# Editing a nanobody against an ArsR regulator

A histidine sits in a loop of the target, just past a short strand and directly before a proline. Its ring can both stack and hydrogen-bond, giving a binder two ways to hold it. The target is an ArsR regulatory protein from Actinomycetes, and the binder is a 118-residue nanobody. Every structure and outcome here reflects a prediction model's view of the interface, not a laboratory measurement.

Target sequence: MPEEVLAIINAIGNSARTEMLRHLSSRAMSTRELADAVGVEHSRILRHLAVLEDLDLVVADHPRGQRRGVGRVVLWTTNRKRVEELGRRWTDYATSRRPSSAAQD

Starting nanobody: QVQLVESGGGLVQAGGSLRLSCAASGSLSSFAAVGWYRQAPGKQRDFLAVIFNTDRTNYADSVKGRFTISRDNAKNTAYLQMNSLKVEDTAVYYCAAWRSGKDATDYWGQGTQVTVSS

In silico complex, binder last:
Amino acid sequence: MPEEVLAIINAIGNSARTEMLRHLSSRAMSTRELADAVGVEHSRILRHLAVLEDLDLVVADHPRGQRRGVGRVVLWTTNRKRVEELGRRWTDYATSRRPSSAAQD
Amino acid sequence: QVQLVESGGGLVQAGGSLRLSCAASGSLSSFAAVGWYRQAPGKQRDFLAVIFNTDRTNYADSVKGRFTISRDNAKNTAYLQMNSLKVEDTAVYYCAAWRSGKDATDYWGQGTQVTVSS
Repeated sequence: MPEEVLAIINAIGNSARTEMLRHLSSRAMSTRELADAVGVEHSRILRHLAVLEDLDLVVADHPRGQRRGVGRVVLWTTNRKRVEELGRRWTDYATSRRPSSAAQD
Repeated sequence: QVQLVESGGGLVQAGGSLRLSCAASGSLSSFAAVGWYRQAPGKQRDFLAVIFNTDRTNYADSVKGRFTISRDNAKNTAYLQMNSLKVEDTAVYYCAAWRSGKDATDYWGQGTQVTVSS
């Protein structure tokens, strides 16, 4: 299984992370807004965002080095292009269609 | 490796306008976001504006309505249109571009000086 297909399975195999992606597609949101919208504790939102960001599925309105500071609120949005790409790669794998960079079995 | 180069800074009278450009040596569309920051001497780097790869934008309250971020992916260039400039807008202006991802690197330009005279 290609690493990128495994990555999307691990990301979307969690209902909270899938709901976060849906909310962040409609508007940019803070971690507190996300916690309220998804109905989970703020610390869980932070851990989910870390997983999603490492997979390039969400993007912050500040680069990593600029997120700290008094009163700074970071807003998040879904990286639509990346979500669509991973979804396409998952679909291609699941239907035995070959992406250009993978070998067929 | 992508390089960012800002241009369009200079001296301008209060009430005037400037358009800053941020030229990327590679594909600007490969970034999840592109943003503008500024830093006056002795101050921390301030956020101004961001444009996401979805073309959604966000602005700091201090510049909302006066500054407009945009991009032209065909030219690999982002822009900051600055209107109604104030002496308080005097700073070095930086563009930044970033991706998400485990090993993502933030990219910064060298900065361009904007000086607003009264």

Numbering runs sequentially along each chain, without an antibody scheme. The histidine is the target's H62, and the nanobody's framework residues Y37 and F47 rest against it. CDR2 covers the target's V59 and T77 and reaches N79, while CDR3 runs from its E53 to the P63–G65 stretch. All edits are to the nanobody, and each mutant is built on the running best.

## N53L+R99I

True or false: with N53L+R99I, the nanobody binds less well than the starting design? True, and the predicted loss is large.

The nanobody's N53 hydrogen-bonds to the target's N79 and leans on its K81, while R99 only grazes the target's D56. Leucine cannot make that bond, which may matter, but the mutant has no reliable pose to inspect.

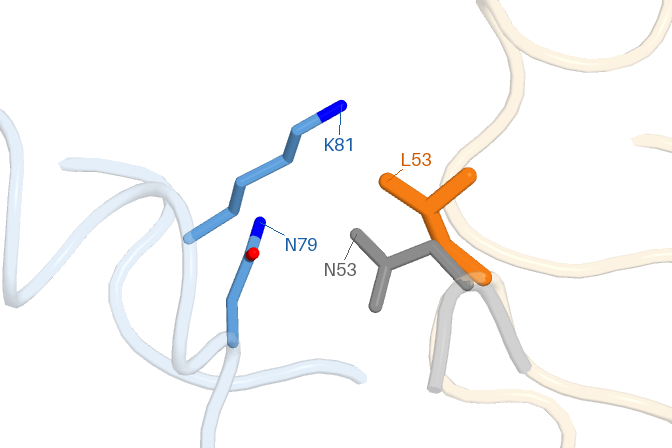
N53L beside N79 and K81, with the old side chain gray, the new one orange and target residues blue. In every panel, a dashed line is a polar contact in that particular model; the text follows the consensus of the predictions, so the two can differ.

## F52W+D106E

Does F52W+D106E bind the target more tightly? Yes, tighter binding is predicted, and both edits are carried forward.

F52 lies on the target's V59, D61 and T77. Tryptophan's larger ring adds A28, A60 and L75, plus a hydrogen bond to the V59 backbone. E106 stays against the target's P63 but drops aspartate's bonds to the R64 and G65 backbone. Either edit could be responsible.

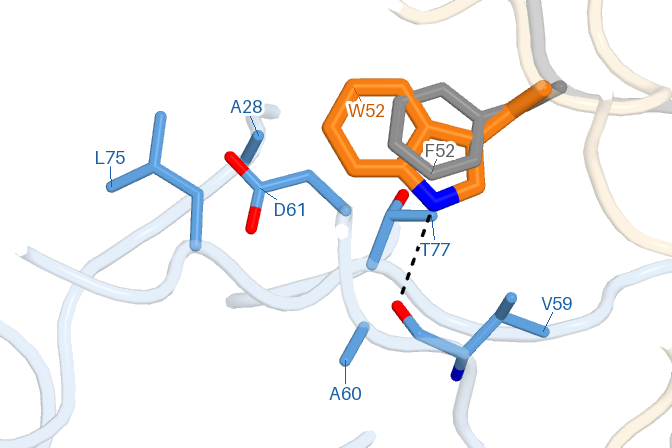
F52W among the target's A28, V59, A60, D61, L75 and T77.

## S100G+A104Y

Might S100G+A104Y be expected to bind more poorly? No, it should bind better, and it becomes the running best.

Glycine gives up serine's bond to the target's V58 backbone and hydrogen-bonds to its D56 through the main chain. Where A104 merely brushed the target's R64, tyrosine lies against it and bonds to its backbone. An aromatic ring is a natural partner for arginine, though glycine's flexibility may also help.

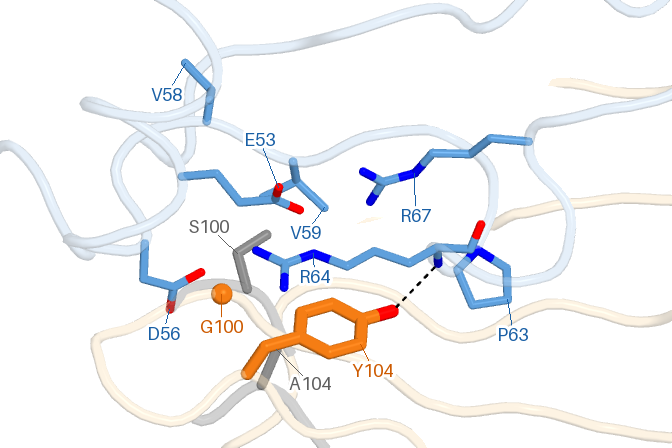
S100G+A104Y near the target's D56, V58, P63 and R64.

## W98Y

How does W98Y change binding? It leaves predicted binding about as it is, and is not kept.

W98 rests on the target's D61, H62 and P63 and bonds to the A60 backbone. Tyrosine preserves most of this and adds a backbone bond at D61, so it seems an adequate substitute, even though the nanobody's Y37 lets go of H62.

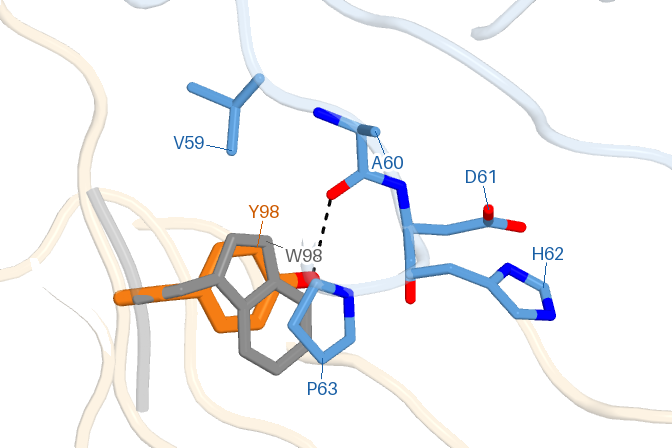
W98Y along the target's V59–P63 stretch.

## W98L

Is W98L tolerated without loss of affinity? No, predicted affinity falls.

Leucine retains only the contact with the target's P63. The nanobody's Y37 again releases H62, and now Q66 too. Taken with the tyrosine result, this suggests that position 98 needs a broad ring able to donate a hydrogen bond.

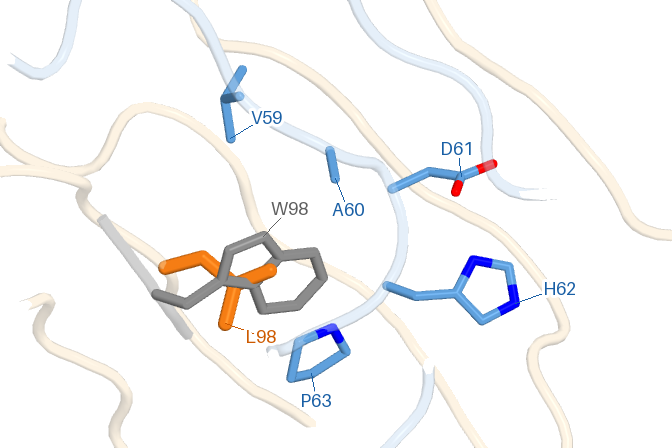
W98L beside the target's A60, D61, H62 and P63.

## G100R

True or false: G100R binds less well than the running best? True, predicted binding is far weaker.

G100 meets the target's D56 through its backbone. Arginine might seem a good match for that acid, yet no dependable pose emerges. The loop probably has too little room for a long side chain.

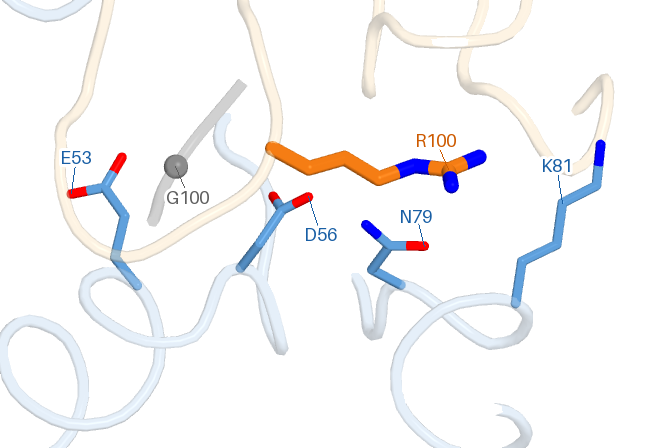
G100R laid onto the earlier design's pose, near the target's E53, D56, N79 and K81.

## R56L

Does R56L bind more tightly? No, predicted binding is essentially unchanged, so arginine stays.

The nanobody's R56 bonds to the target's T77 and S25 backbone, but also sits near the like-charged R80. Leucine only skims T77. Perhaps relief from repulsion offsets the lost bonds, or perhaps they were worth little.

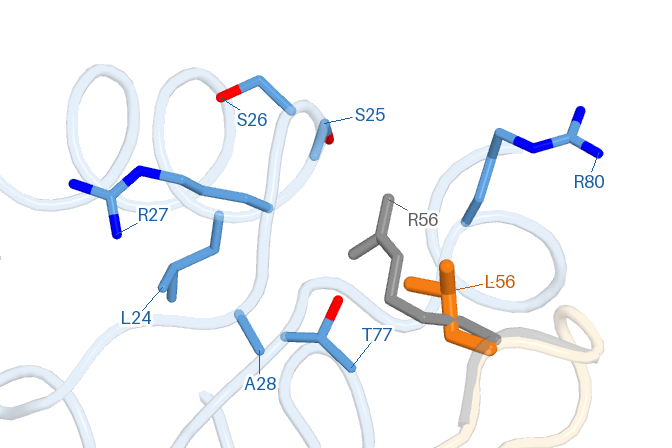
R56L near the target's S25, T77 and R80.

## N53D+G101L

Might N53D+G101L be expected to bind more poorly? Yes, much poorer binding is expected.

In the running best, N53 bonds to the target's N79, and G101 pairs backbone to backbone with the target's E53. Aspartate removes a side-chain donor, and leucine adds bulk at a close approach. Without a trustworthy pose, the blame cannot be divided.

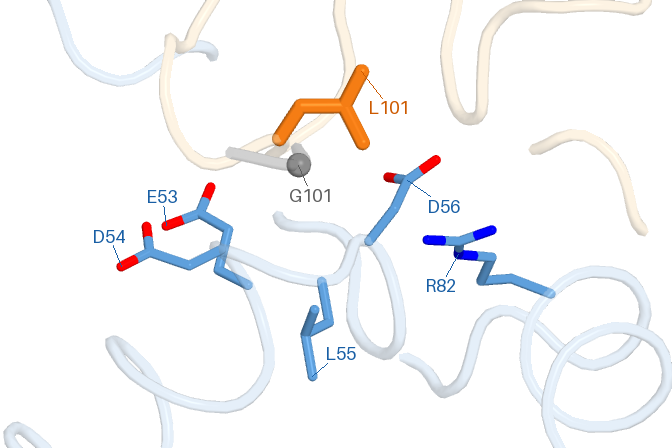
G101L beside the target's E53, D54, L55 and D56.

## W52H+G101D

What does W52H+G101D do to binding? It sharply erodes it in the prediction.

Histidine trades tryptophan's wide footprint for glancing contact with the target's V59 and T77. D101 keeps the backbone bond to the target's E53, but brings a negative charge to an acidic stretch that includes D54 and D56. Either change could hurt.

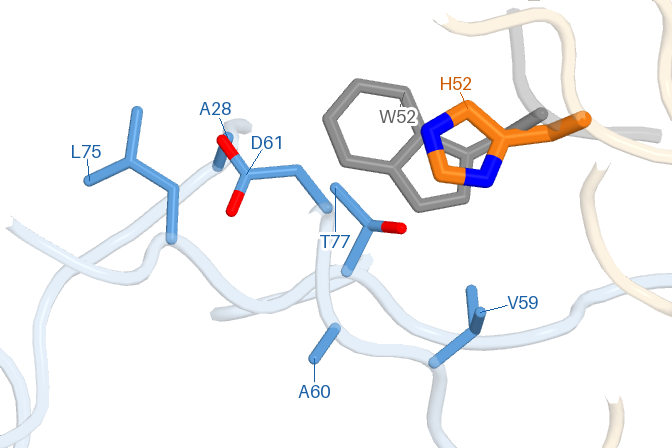
W52H near the target's V59, D61 and T77.

## R99D+Y104S

Is R99D+Y104S tolerated without loss of affinity? No, it is predicted to lose affinity.

Replacing the lightly engaged R99 with aspartate presses one acid against another, the target's D56. Serine, meanwhile, gives up tyrosine's hold on the target's R64 and finds no lasting partner. Both repulsion and lost packing are plausible causes.

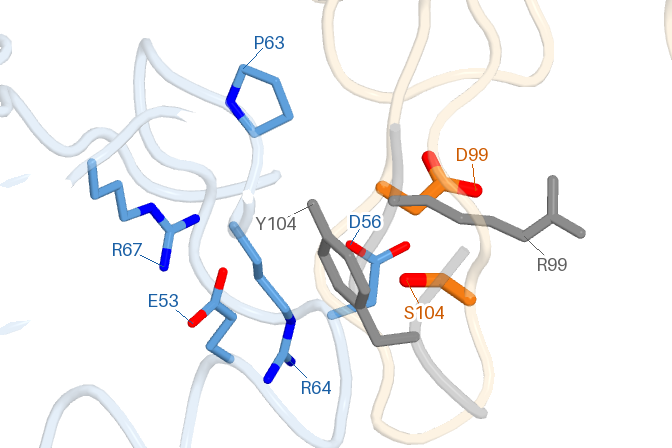
R99D+Y104S near the target's D56 and R64.

## R56I+Y104P

True or false: R56I+Y104P falls short of the running best? True, it is predicted to bind less well.

Isoleucine loses arginine's bonds to the target's S25 and T77. Proline still touches the target's R64 but no longer bonds to its backbone. Since R56L was neutral, suspicion leans toward proline, which also constrains the loop.

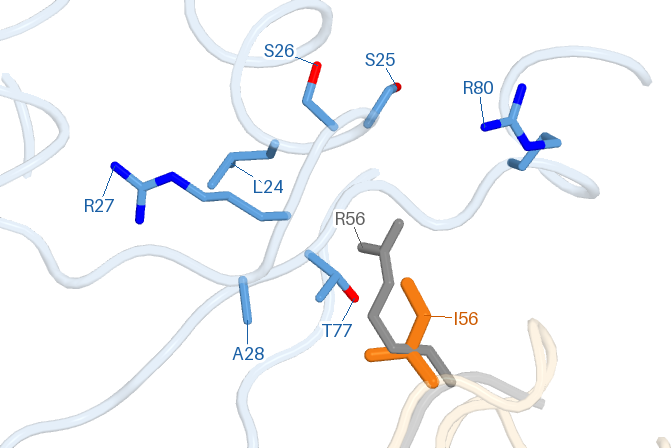
R56I near the target's S25, T77 and R80.

## W52D

Does W52D bind more tightly? No, but predicted binding is about the same, and the running best stands.

Tryptophan's spread across the target's A28, V59, A60, D61 and T77 shrinks to a faint touch on T77. The contacts do not explain why this costs so little. The result hints that G101D was the more damaging partner in W52H+G101D.

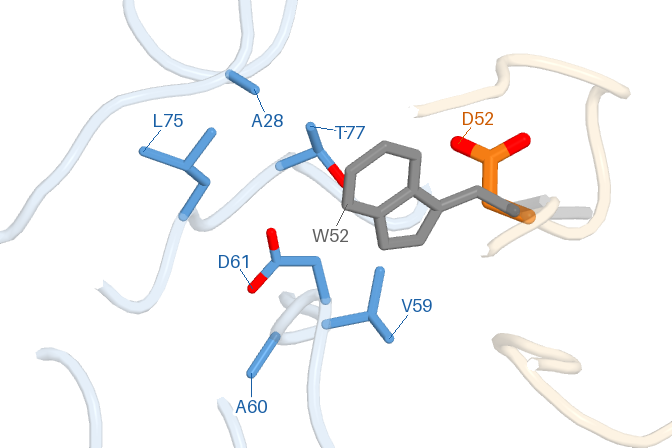
W52D among the target's A28, V59, D61 and T77.

## V50I+G100S

Might V50I+G100S be expected to bind more poorly? Yes, weaker binding is expected.

Isoleucine sits on the target's D61, as valine did. Serine touches the target's D56 but lacks glycine's backbone bond to it. The nanobody's Y37 and W98 also lose their bonds to the target's H62 and A60, so added bulk at either position may shift the fit.

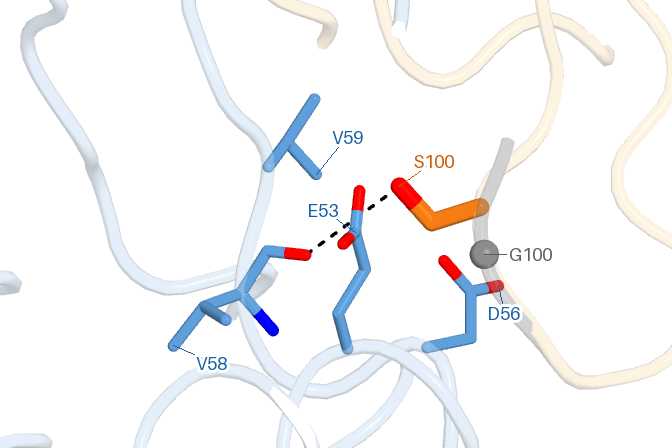
G100S near the target's E53, D56, V58 and V59.

## V50L+Y104H

How does V50L+Y104H affect binding? It weakens predicted binding severely.

Leucine keeps valine's contact with the target's D61. Histidine still touches and bonds to the target's R64, though no longer to its backbone, and also reaches E53. Farther off, the bonds from the nanobody's Y37 to H62 and N53 to N79 disappear. Those losses may outweigh the local gains.

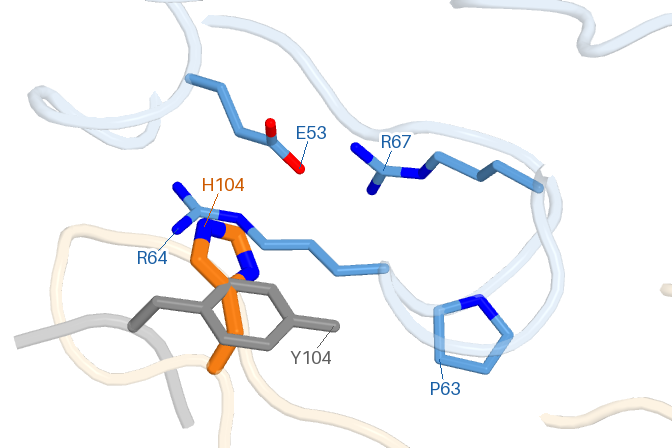
Y104H among the target's E53, P63, R64 and R67.

## W52F

Is W52F tolerated without loss of affinity? Yes, predicted affinity even improves, making this the running best.

The restored phenylalanine covers the target's V59, D61 and T77, giving up A28, A60 and the V59 backbone bond. The contacts offer no clear reason for the gain, but tryptophan's extra reach evidently brings no advantage here. D106E may therefore have driven the earlier improvement, although CDR3 has changed since.

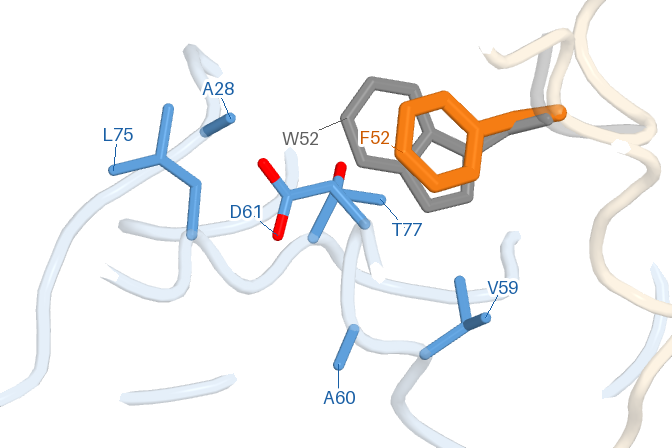
W52F among the target's A28, V59, A60, D61 and T77.

## S29K+N53T

True or false: S29K+N53T binds less well than the running best? True, according to the prediction.

Neither serine nor lysine at position 29 holds the target steadily. N53, however, bonds to the target's N79 and K81, whereas the shorter threonine scarcely reaches N79. That loss is the likelier cause.

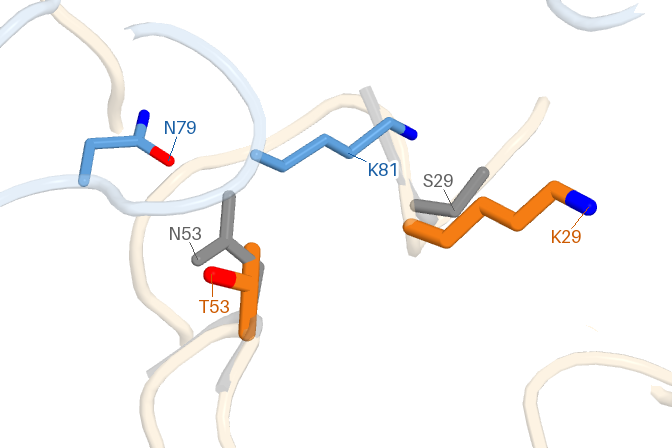
S29K+N53T, with the target's N79 and K81.

## R56G

Does R56G bind more tightly? No, predicted binding hardly moves, and the edit is not kept.

In this running best, the nanobody's R56 only skims the target's L24–A28 stretch and T77. Glycine makes no persistent contact. As with R56L, the arginine appears dispensable.

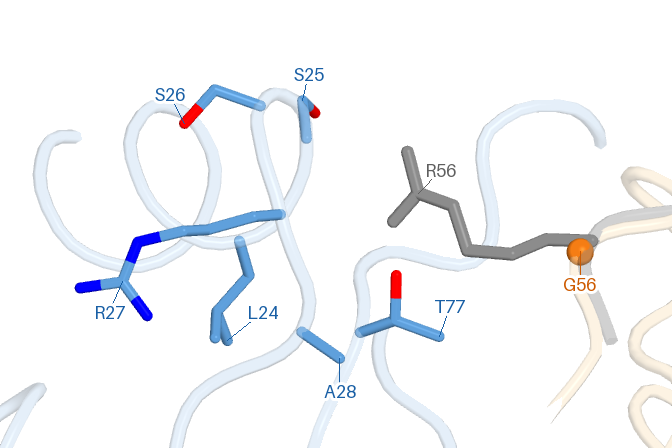
R56G near the target's L24–A28 stretch and T77.

## V50A+N53D

Might V50A+N53D be expected to bind more poorly? Yes, the prediction is for poorer binding.

Alanine settles against the target's D61, which valine was barely reaching. Aspartate stays against the target's K81 but loses asparagine's bonds to it and to N79, and the nanobody's Y37 loses its bond to H62. An opposite charge may be a poor substitute for the amide's hydrogen bonds, though V50A could contribute.

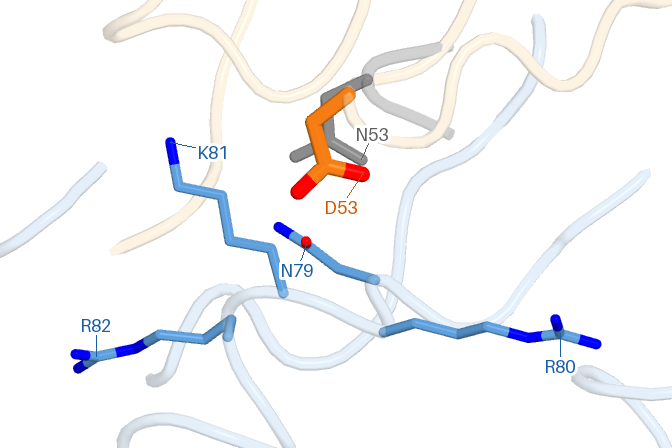
N53D beside the target's N79, R80, K81 and R82.

## The overall best design

The best design is the one produced by W52F. It differs from the start by S100G+A104Y+D106E and is predicted to bind far better, with a confidently modelled interface.

Final nanobody: QVQLVESGGGLVQAGGSLRLSCAASGSLSSFAAVGWYRQAPGKQRDFLAVIFNTDRTNYADSVKGRFTISRDNAKNTAYLQMNSLKVEDTAVYYCAAWRGGKDYTEYWGQGTQVTVSS

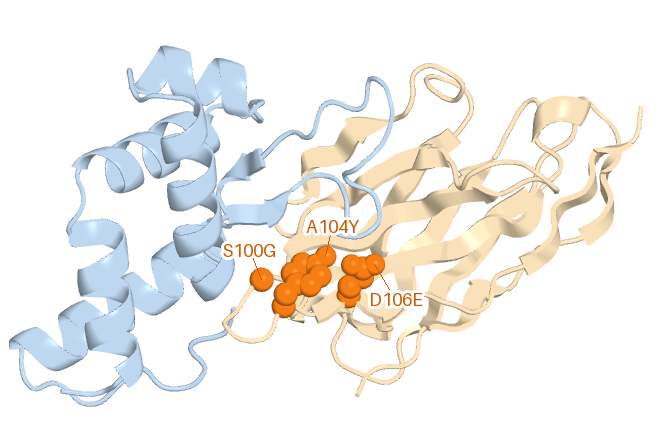
The final complex, with the target pale blue, the nanobody pale orange and side chains that differ from the start as orange spheres.

## What this target wants from a binder

The predictions favor aromatic side chains around the target's H62–Q66 loop, supplied by the nanobody's Y37, F47, W98, Y104 and W108. Position 98 accepts tryptophan or tyrosine but suffers with leucine. Tyrosine at 104 suits the target's R64, although it is never tested alone, and E106 sits alongside on P63.

Against the target's acidic E53, D54 and D56, the predictions favor backbone hydrogen bonds from the nanobody's G100, G101 and K102. Avoid bulk at 100 above all. Larger residues at 101 and aspartate at 99 also look risky, on the evidence of paired edits.

In CDR2, the predictions favor phenylalanine at 52, over the target's V59, D61 and T77, and asparagine at 53, bonding to its N79 and K81. Every mutant that replaces N53 or V50 fares worse, though always with a second edit present. The nanobody's position 56 looks comparatively free, accepting leucine or glycine with little predicted change.